Target, an F5/8 type C domain-containing protein from Bacillaceae: MGPATVDEDFESGTKGAYSAGNVSLSSGSWYFDNALLGNLSSDKKNGIQSARVRSYGTLTMKFDVNGAKSVQVSHANFGTDTGASWQLQMSTNGGTSWTNVGSSNTSGSALAVKTFTLNLTSPVRFRIVVSGTSGKRLNFDDILISN

Starting antibody Fv, each chain numbered sequentially: VH: EVQLVQSGAEVKKPGASVKVSCKASGYTFTVSSLYWVRQAPGQGLEWIGEIYPGEGETNFNEKFKSRATLTVDTSTSTAYLELSSLRSEDTAVYYCARGVAGDYWGQGTLVTVSS VL: DIQMTQSPSSLSASVGDRVTITCKASQNILKNLAWFQQKPGKAPKGLIRSASTLLSGVPSRFSGSGSGTDFTLTISSLQPEDFATYYCQQYYSVPLTFGQGTKVEIK

Predicted structure:
Amino acid sequence: MGPATVDEDFESGTKGAYSAGNVSLSSGSWYFDNALLGNLSSDKKNGIQSARVRSYGTLTMKFDVNGAKSVQVSHANFGTDTGASWQLQMSTNGGTSWTNVGSSNTSGSALAVKTFTLNLTSPVRFRIVVSGTSGKRLNFDDILISN
Amino acid sequence: EVQLVQSGAEVKKPGASVKVSCKASGYTFTVSSLYWVRQAPGQGLEWIGEIYPGEGETNFNEKFKSRATLTVDTSTSTAYLELSSLRSEDTAVYYCARGVAGDYWGQGTLVTVSS
Amino acid sequence: DIQMTQSPSSLSASVGDRVTITCKASQNILKNLAWFQQKPGKAPKGLIRSASTLLSGVPSRFSGSGSGTDFTLTISSLQPEDFATYYCQQYYSVPLTFGQGTKVEIK
Repeated sequence: MGPATVDEDFESGTKGAYSAGNVSLSSGSWYFDNALLGNLSSDKKNGIQSARVRSYGTLTMKFDVNGAKSVQVSHANFGTDTGASWQLQMSTNGGTSWTNVGSSNTSGSALAVKTFTLNLTSPVRFRIVVSGTSGKRLNFDDILISN
Repeated sequence: EVQLVQSGAEVKKPGASVKVSCKASGYTFTVSSLYWVRQAPGQGLEWIGEIYPGEGETNFNEKFKSRATLTVDTSTSTAYLELSSLRSEDTAVYYCARGVAGDYWGQGTLVTVSS
Repeated sequence: DIQMTQSPSSLSASVGDRVTITCKASQNILKNLAWFQQKPGKAPKGLIRSASTLLSGVPSRFSGSGSGTDFTLTISSLQPEDFATYYCQQYYSVPLTFGQGTKVEIK
């Protein structure tokens, strides 16, 4: 496993509302839809903030990496929420279309790491899609992509 | 530069309420939480609660939850702490601070509760 | 509630000394820890966030380390302006809690 080509800790950006918009983060530009950078005590996080996504929201890389062998995502329920789930997706055509990476995931009350093993050698980008019970929220932090 | 400027000292009688303001400047008010702490004379720091101005979300120390109200006015970039049913043990300096890690602090507001 | 225990509660030191203050959390708080300096009659001043990230304008003689439950603030060469009370604070979960403070006094 080579060193991470993306190591996104969500610490360098700001977004205070759920309305859709791009956020410049340390790894590059990310599109936040029905999502924000949550810095409340009830946001599960490693550091001062994490991405908070409501059901039917997304976090989308607006840039490619050149191949990927591993994606790690730290995830948890926001506060005491339950009933949201999430799906990692990838695009090999610049975000024109997306395919699932593995199965849908649920989250617990504390940050945990989900690892996706891949064997991609071409340009690729990823997004997280949240679904489940309306109004429920997830936190995402420490997204590592390794080649 | 980030600044948090608080309202002036207050003297109150037991049973009254006090409302302390914290005016923020030098950053986008709605993108960061703001928390309140107090410090009784000669004592340590006690967290009261926090507010996320963008969405109005709050969390409280359970000790204060029934008596404390946190609000914001985003048009003036000002946060407010209101503490009701005051008692003599509420005498303290009250501070606002930015973010969960308190990277910038207001100058403090002395609230004195005496009969 | 997460209890934050600082050691020592006070210490005496001379200008130029290396000072180490520890903070222990009652449970794993990842790196969600901040350090503050407070001088008498003044508001606290942020020094460090995320256990080790030095805040803007803080002199480089201050450093923080640790993760999980055990954290350390170090002042590599104590200066006259560093005599103060130092607090740690966790921001892992509600309610946010502070250590009891460590008073650093001139010898």

Every structure and binding effect described here is a computational prediction, not a measurement.

## Round 1: Three CDRs

What happens with heavy-chain V31→D plus light-chain L30→F and S50→R?

Prediction: The trio is computed to be strongly unfavorable. Heavy-chain V31 had rested against target T14 and light-chain L30 against target N46, while light-chain S50 grazed target I48. The variant has no reliable pose, so the cause is unclear.

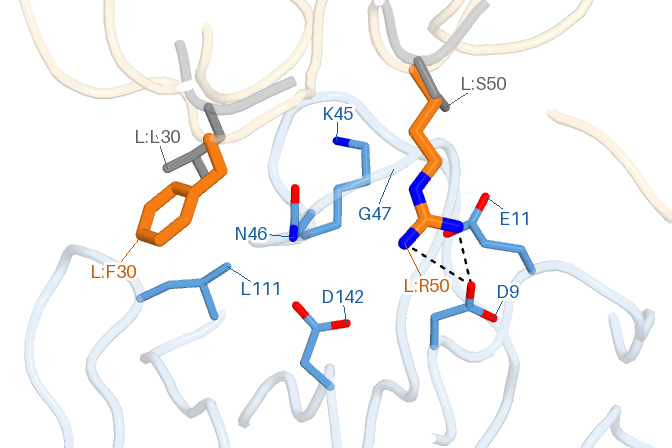
Light-chain S50→R and L30→F near target E11, N46 and G47, with old side chains gray, new ones orange and target residues blue. Each close-up shows one of several predicted models, with close polar atoms joined by dashes; the text follows the consensus of the predictions, so the two can differ.

## Round 2: Heavy-chain 59

Does N59→H suit CDR-H2?

Prediction: The variant is far less likely to bind, by the model. Histidine keeps the hydrogen bond to target S42 and adds packing. However, heavy-chain E50 loses its packing on target L40, and heavy-chain Y52 loses target L36 and L37. The ring may unsettle its neighbors.

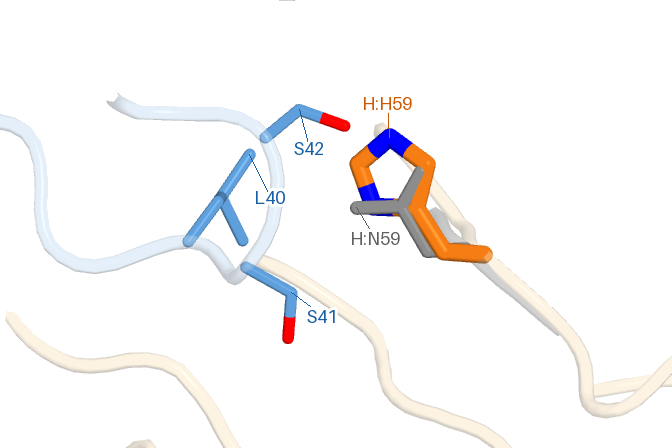
Heavy-chain N59→H beside target L40, S41 and S42.

## Round 3: CDR-H1 and CDR-L3

What about heavy-chain V31→T with light-chain S93→G?

Prediction: This pair is computed to be favorable and becomes the running best. Threonine, shaped like valine but polar, retains the packing on target T14 and the backbone hydrogen bond to target N39. Glycine, like serine, only brushes target S41. These unchanged contacts don't explain the gain.

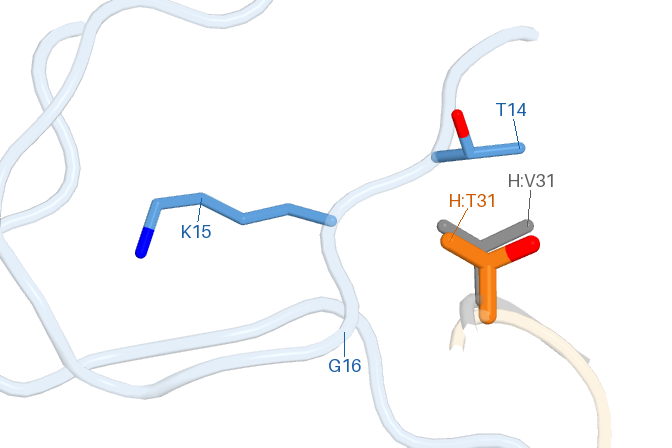
Heavy-chain V31→T near target T14, K15 and G16.

## Round 4: Heavy-chain 30, 50 and 54

How do T30→I, E50→Y and G54→Y fare?

Prediction: Binding becomes much less likely, by the model, and no dependable pose emerges. Heavy-chain T30 and G54 had skimmed target G16, while E50 hydrogen-bonded to the side chain and backbone of target S41. Added bulk or loss of that carboxylate could be responsible.

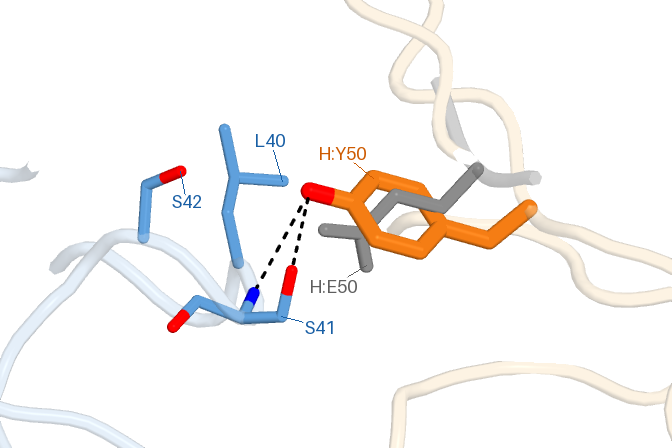
Heavy-chain E50→Y beside target L40, S41 and S42.

## Round 5: Heavy-chain 50 and 52

What if E50→Y comes with Y52→V?

Prediction: The combination is computed to be very unfavorable, with no trustworthy pose. Heavy-chain Y52 had packed against target L36 and L40 and hydrogen-bonded to the L37 backbone, which valine's side chain cannot do. E50→Y, shared with round 4, is a suspect but is never tested alone.

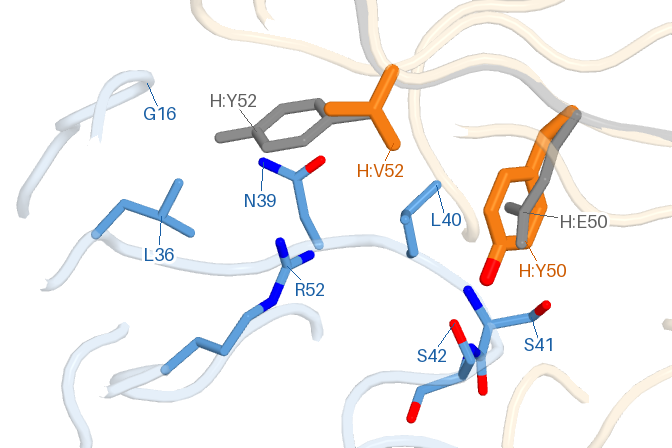
Heavy-chain Y52→V and E50→Y, laid onto the earlier pose near target L36, L40 and S41.

## Round 6: Light-chain 92

Does Y92→N matter in CDR-L3?

Prediction: The variant is about as likely to bind, by the model, so tyrosine stays. It only grazes target S41 and A110, and asparagine grazes S41 and K45. The ring apparently contributes little here.

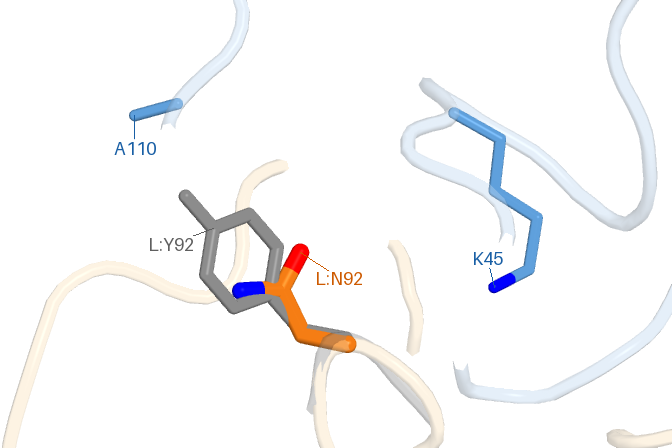
Light-chain Y92→N near target K45 and A110.

## Round 7: Light-chain 96

How does L96→F do in the same loop?

Prediction: This substitution is computed to be highly unfavorable. Leucine sits against target S41, whereas phenylalanine yields no convincing pose. The larger, rigid ring may crowd that serine.

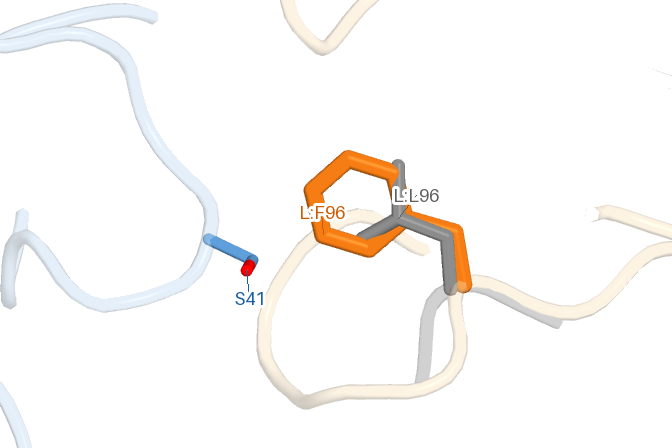
Light-chain L96→F beside target S41.

## Round 8: Light-chain 93

What does G93→R do?

Prediction: By the model, the antibody is much less likely to bind. Glycine had only a glancing contact with target S41, and arginine leaves the pose uncertain. A long, charged side chain may not fit this part of CDR-L3.

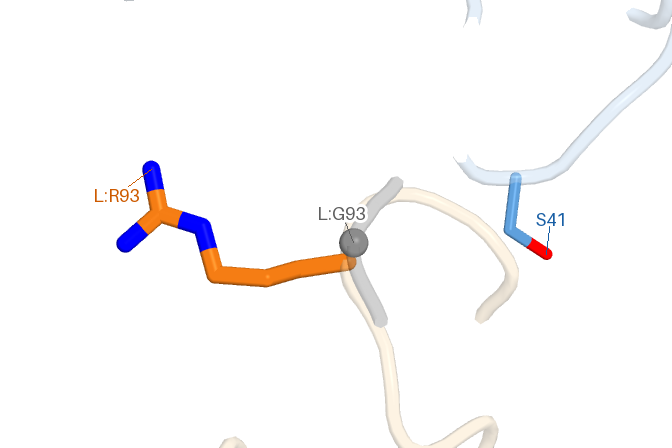
Light-chain G93→R near target S41.

## Round 9: Light-chain 49

What follows from the framework substitution R49→K?

Prediction: It is computed to be roughly neutral and is not kept. Lysine preserves the charge but only brushes target I48, where arginine packed. That packing seems dispensable.

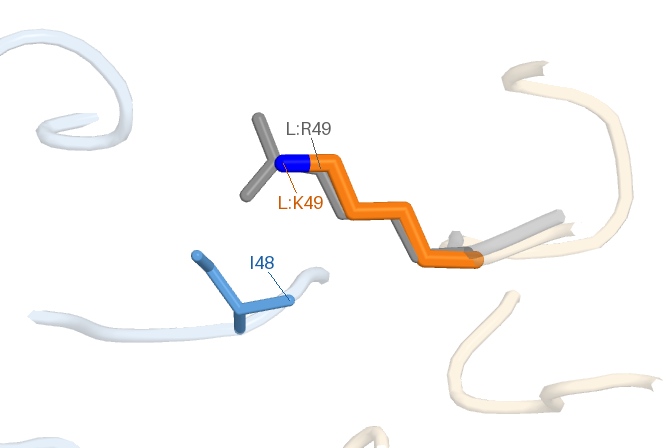
Light-chain R49→K beside target I48.

## Round 10: Light-chain 30

How does L30→F fare alone in CDR-L1?

Prediction: The change is computed to be strongly unfavorable. Phenylalanine keeps leucine's contact with target N46 and also reaches L111, while light-chain K31 gains a backbone hydrogen bond to N46. The contacts don't account for the drop, but this substitution may have contributed in round 1.

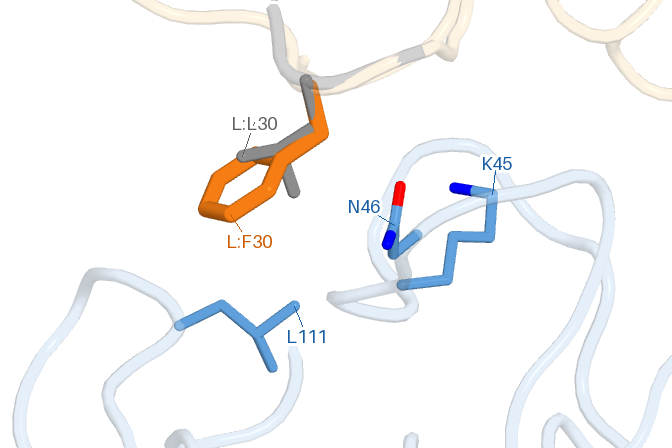
Light-chain L30→F near target K45, N46 and L111.

## Round 11: CDR-H2 and CDR-L3

What about heavy-chain E50→N and E57→V with light-chain Y91→T?

Prediction: Together they make binding far less likely, by the model, and the pose is unresolved. Gone are the carboxylates that hydrogen-bonded to target S41 and formed salt bridges with target R52 and R137, along with the ring against target I48. Any of these losses could matter.

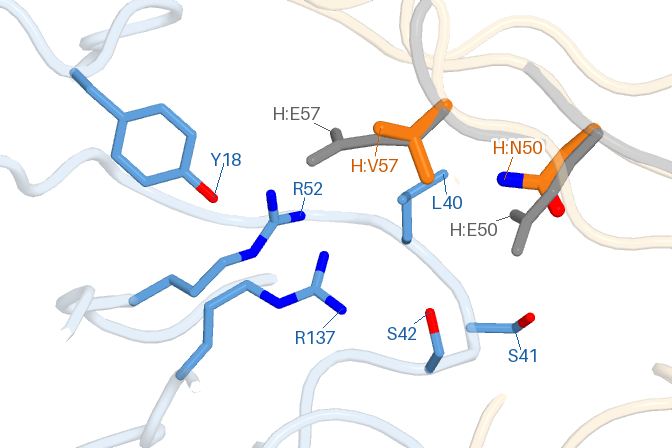
Heavy-chain E57→V and E50→N, laid onto the earlier pose near target S41, R52 and R137.

## Round 12: CDR-H2, framework and CDR-L3

How does heavy-chain Y52→R combine with light-chain R49→K and Y91→F?

Prediction: The set is computed to be favorable, and all three enter the running best. The new arginine gives up tyrosine's packing on target L36 but adds hydrogen bonds to target N39 and the K15 backbone, despite lying near the target's own positive R52. Light-chain F91 keeps the backbone hydrogen bond to target K45 and packs on G47 as well as I48. Since R49→K was neutral alone, the other substitutions are likelier sources of the gain.

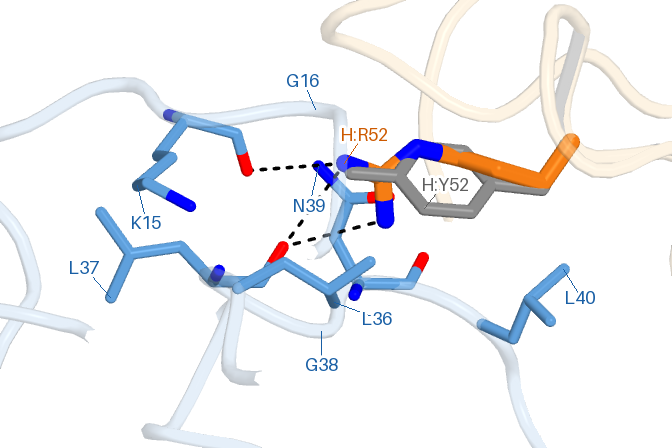
Heavy-chain Y52→R among target K15, L37, N39 and L40.

## Round 13: Heavy-chain 52

What does reversing the charge with R52→E do?

Prediction: The variant is more likely to bind, by the model, and becomes the running best. Glutamate gives up arginine's hydrogen bonds but still packs on target L40 and forms a salt bridge with target R52. Heavy-chain S33 and E55 gain hydrogen bonds to target N39 and the Y18 backbone, respectively. Turning repulsion into attraction plausibly outweighs the new proximity to negative target D43.

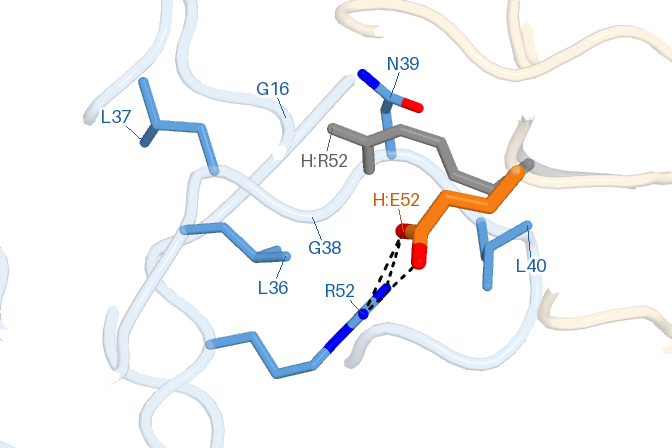
Heavy-chain R52→E near target N39, L40 and R52.

## Round 14: Heavy-chain 57, light-chain 92 and 93

What happens with heavy-chain E57→I plus light-chain Y92→G and G93→S?

Prediction: These substitutions are computed to be unfavorable and are dropped. Isoleucine still meets target L40 but loses the F78 contact and the R137 salt bridge. Both light-chain positions lose their faint hold on the target. The missing salt bridge is a plausible cause, though it isn't isolated.

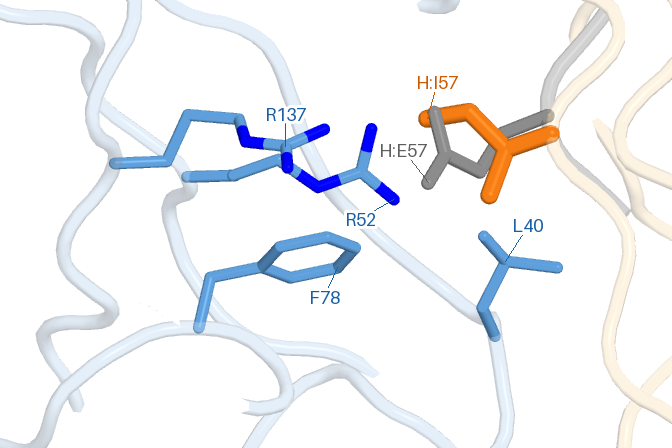
Heavy-chain E57→I near target L40, F78 and R137.

## What this target wants

The best design comes from round 13, carrying heavy-chain V31→T and Y52→E with light-chain R49→K, Y91→F and S93→G. By the model, it is far more likely to bind than the start, and its predicted interface is confident.

Final sequence: VH: EVQLVQSGAEVKKPGASVKVSCKASGYTFTTSSLYWVRQAPGQGLEWIGEIEPGEGETNFNEKFKSRATLTVDTSTSTAYLELSSLRSEDTAVYYCARGVAGDYWGQGTLVTVSS VL: DIQMTQSPSSLSASVGDRVTITCKASQNILKNLAWFQQKPGKAPKGLIKSASTLLSGVPSRFSGSGSGTDFTLTISSLQPEDFATYYCQQFYGVPLTFGQGTKVEIK

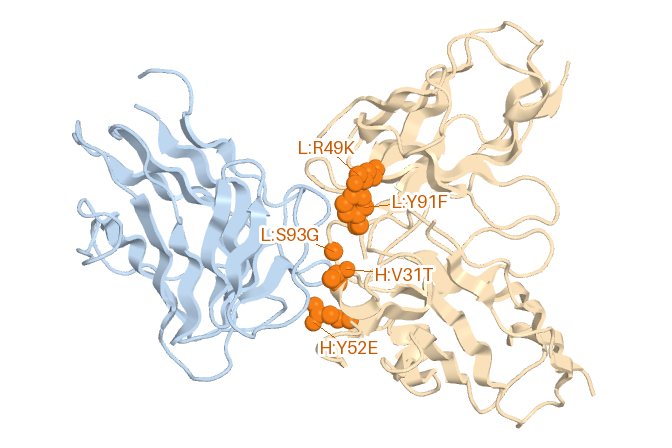
The final complex, with the target pale blue, the binder pale orange and side chains that differ from the start as orange spheres.

The predictions favor an acidic CDR-H2, with heavy-chain E50 hydrogen-bonding to target S41, E52 pairing with target R52 and E57 with target R137. Of these, only position 52 was tested alone. Small polar heavy-chain residues complete this side: T31 and S33 at target N39, and N59 at target S42.

Around target K45 to I48, the favored design uses heavy-chain V100 and light-chain F91 for hydrophobic packing and light-chain N32 for hydrogen bonds to the target backbone. Light-chain 49 accepts arginine or lysine, and 92 accepts tyrosine or asparagine.

The predictions argue against phenylalanine in place of leucine at light-chain 30 or 96, arginine at light-chain 93 and histidine at heavy-chain 59. Each is computed to be strongly unfavorable alone, even where it adds contacts.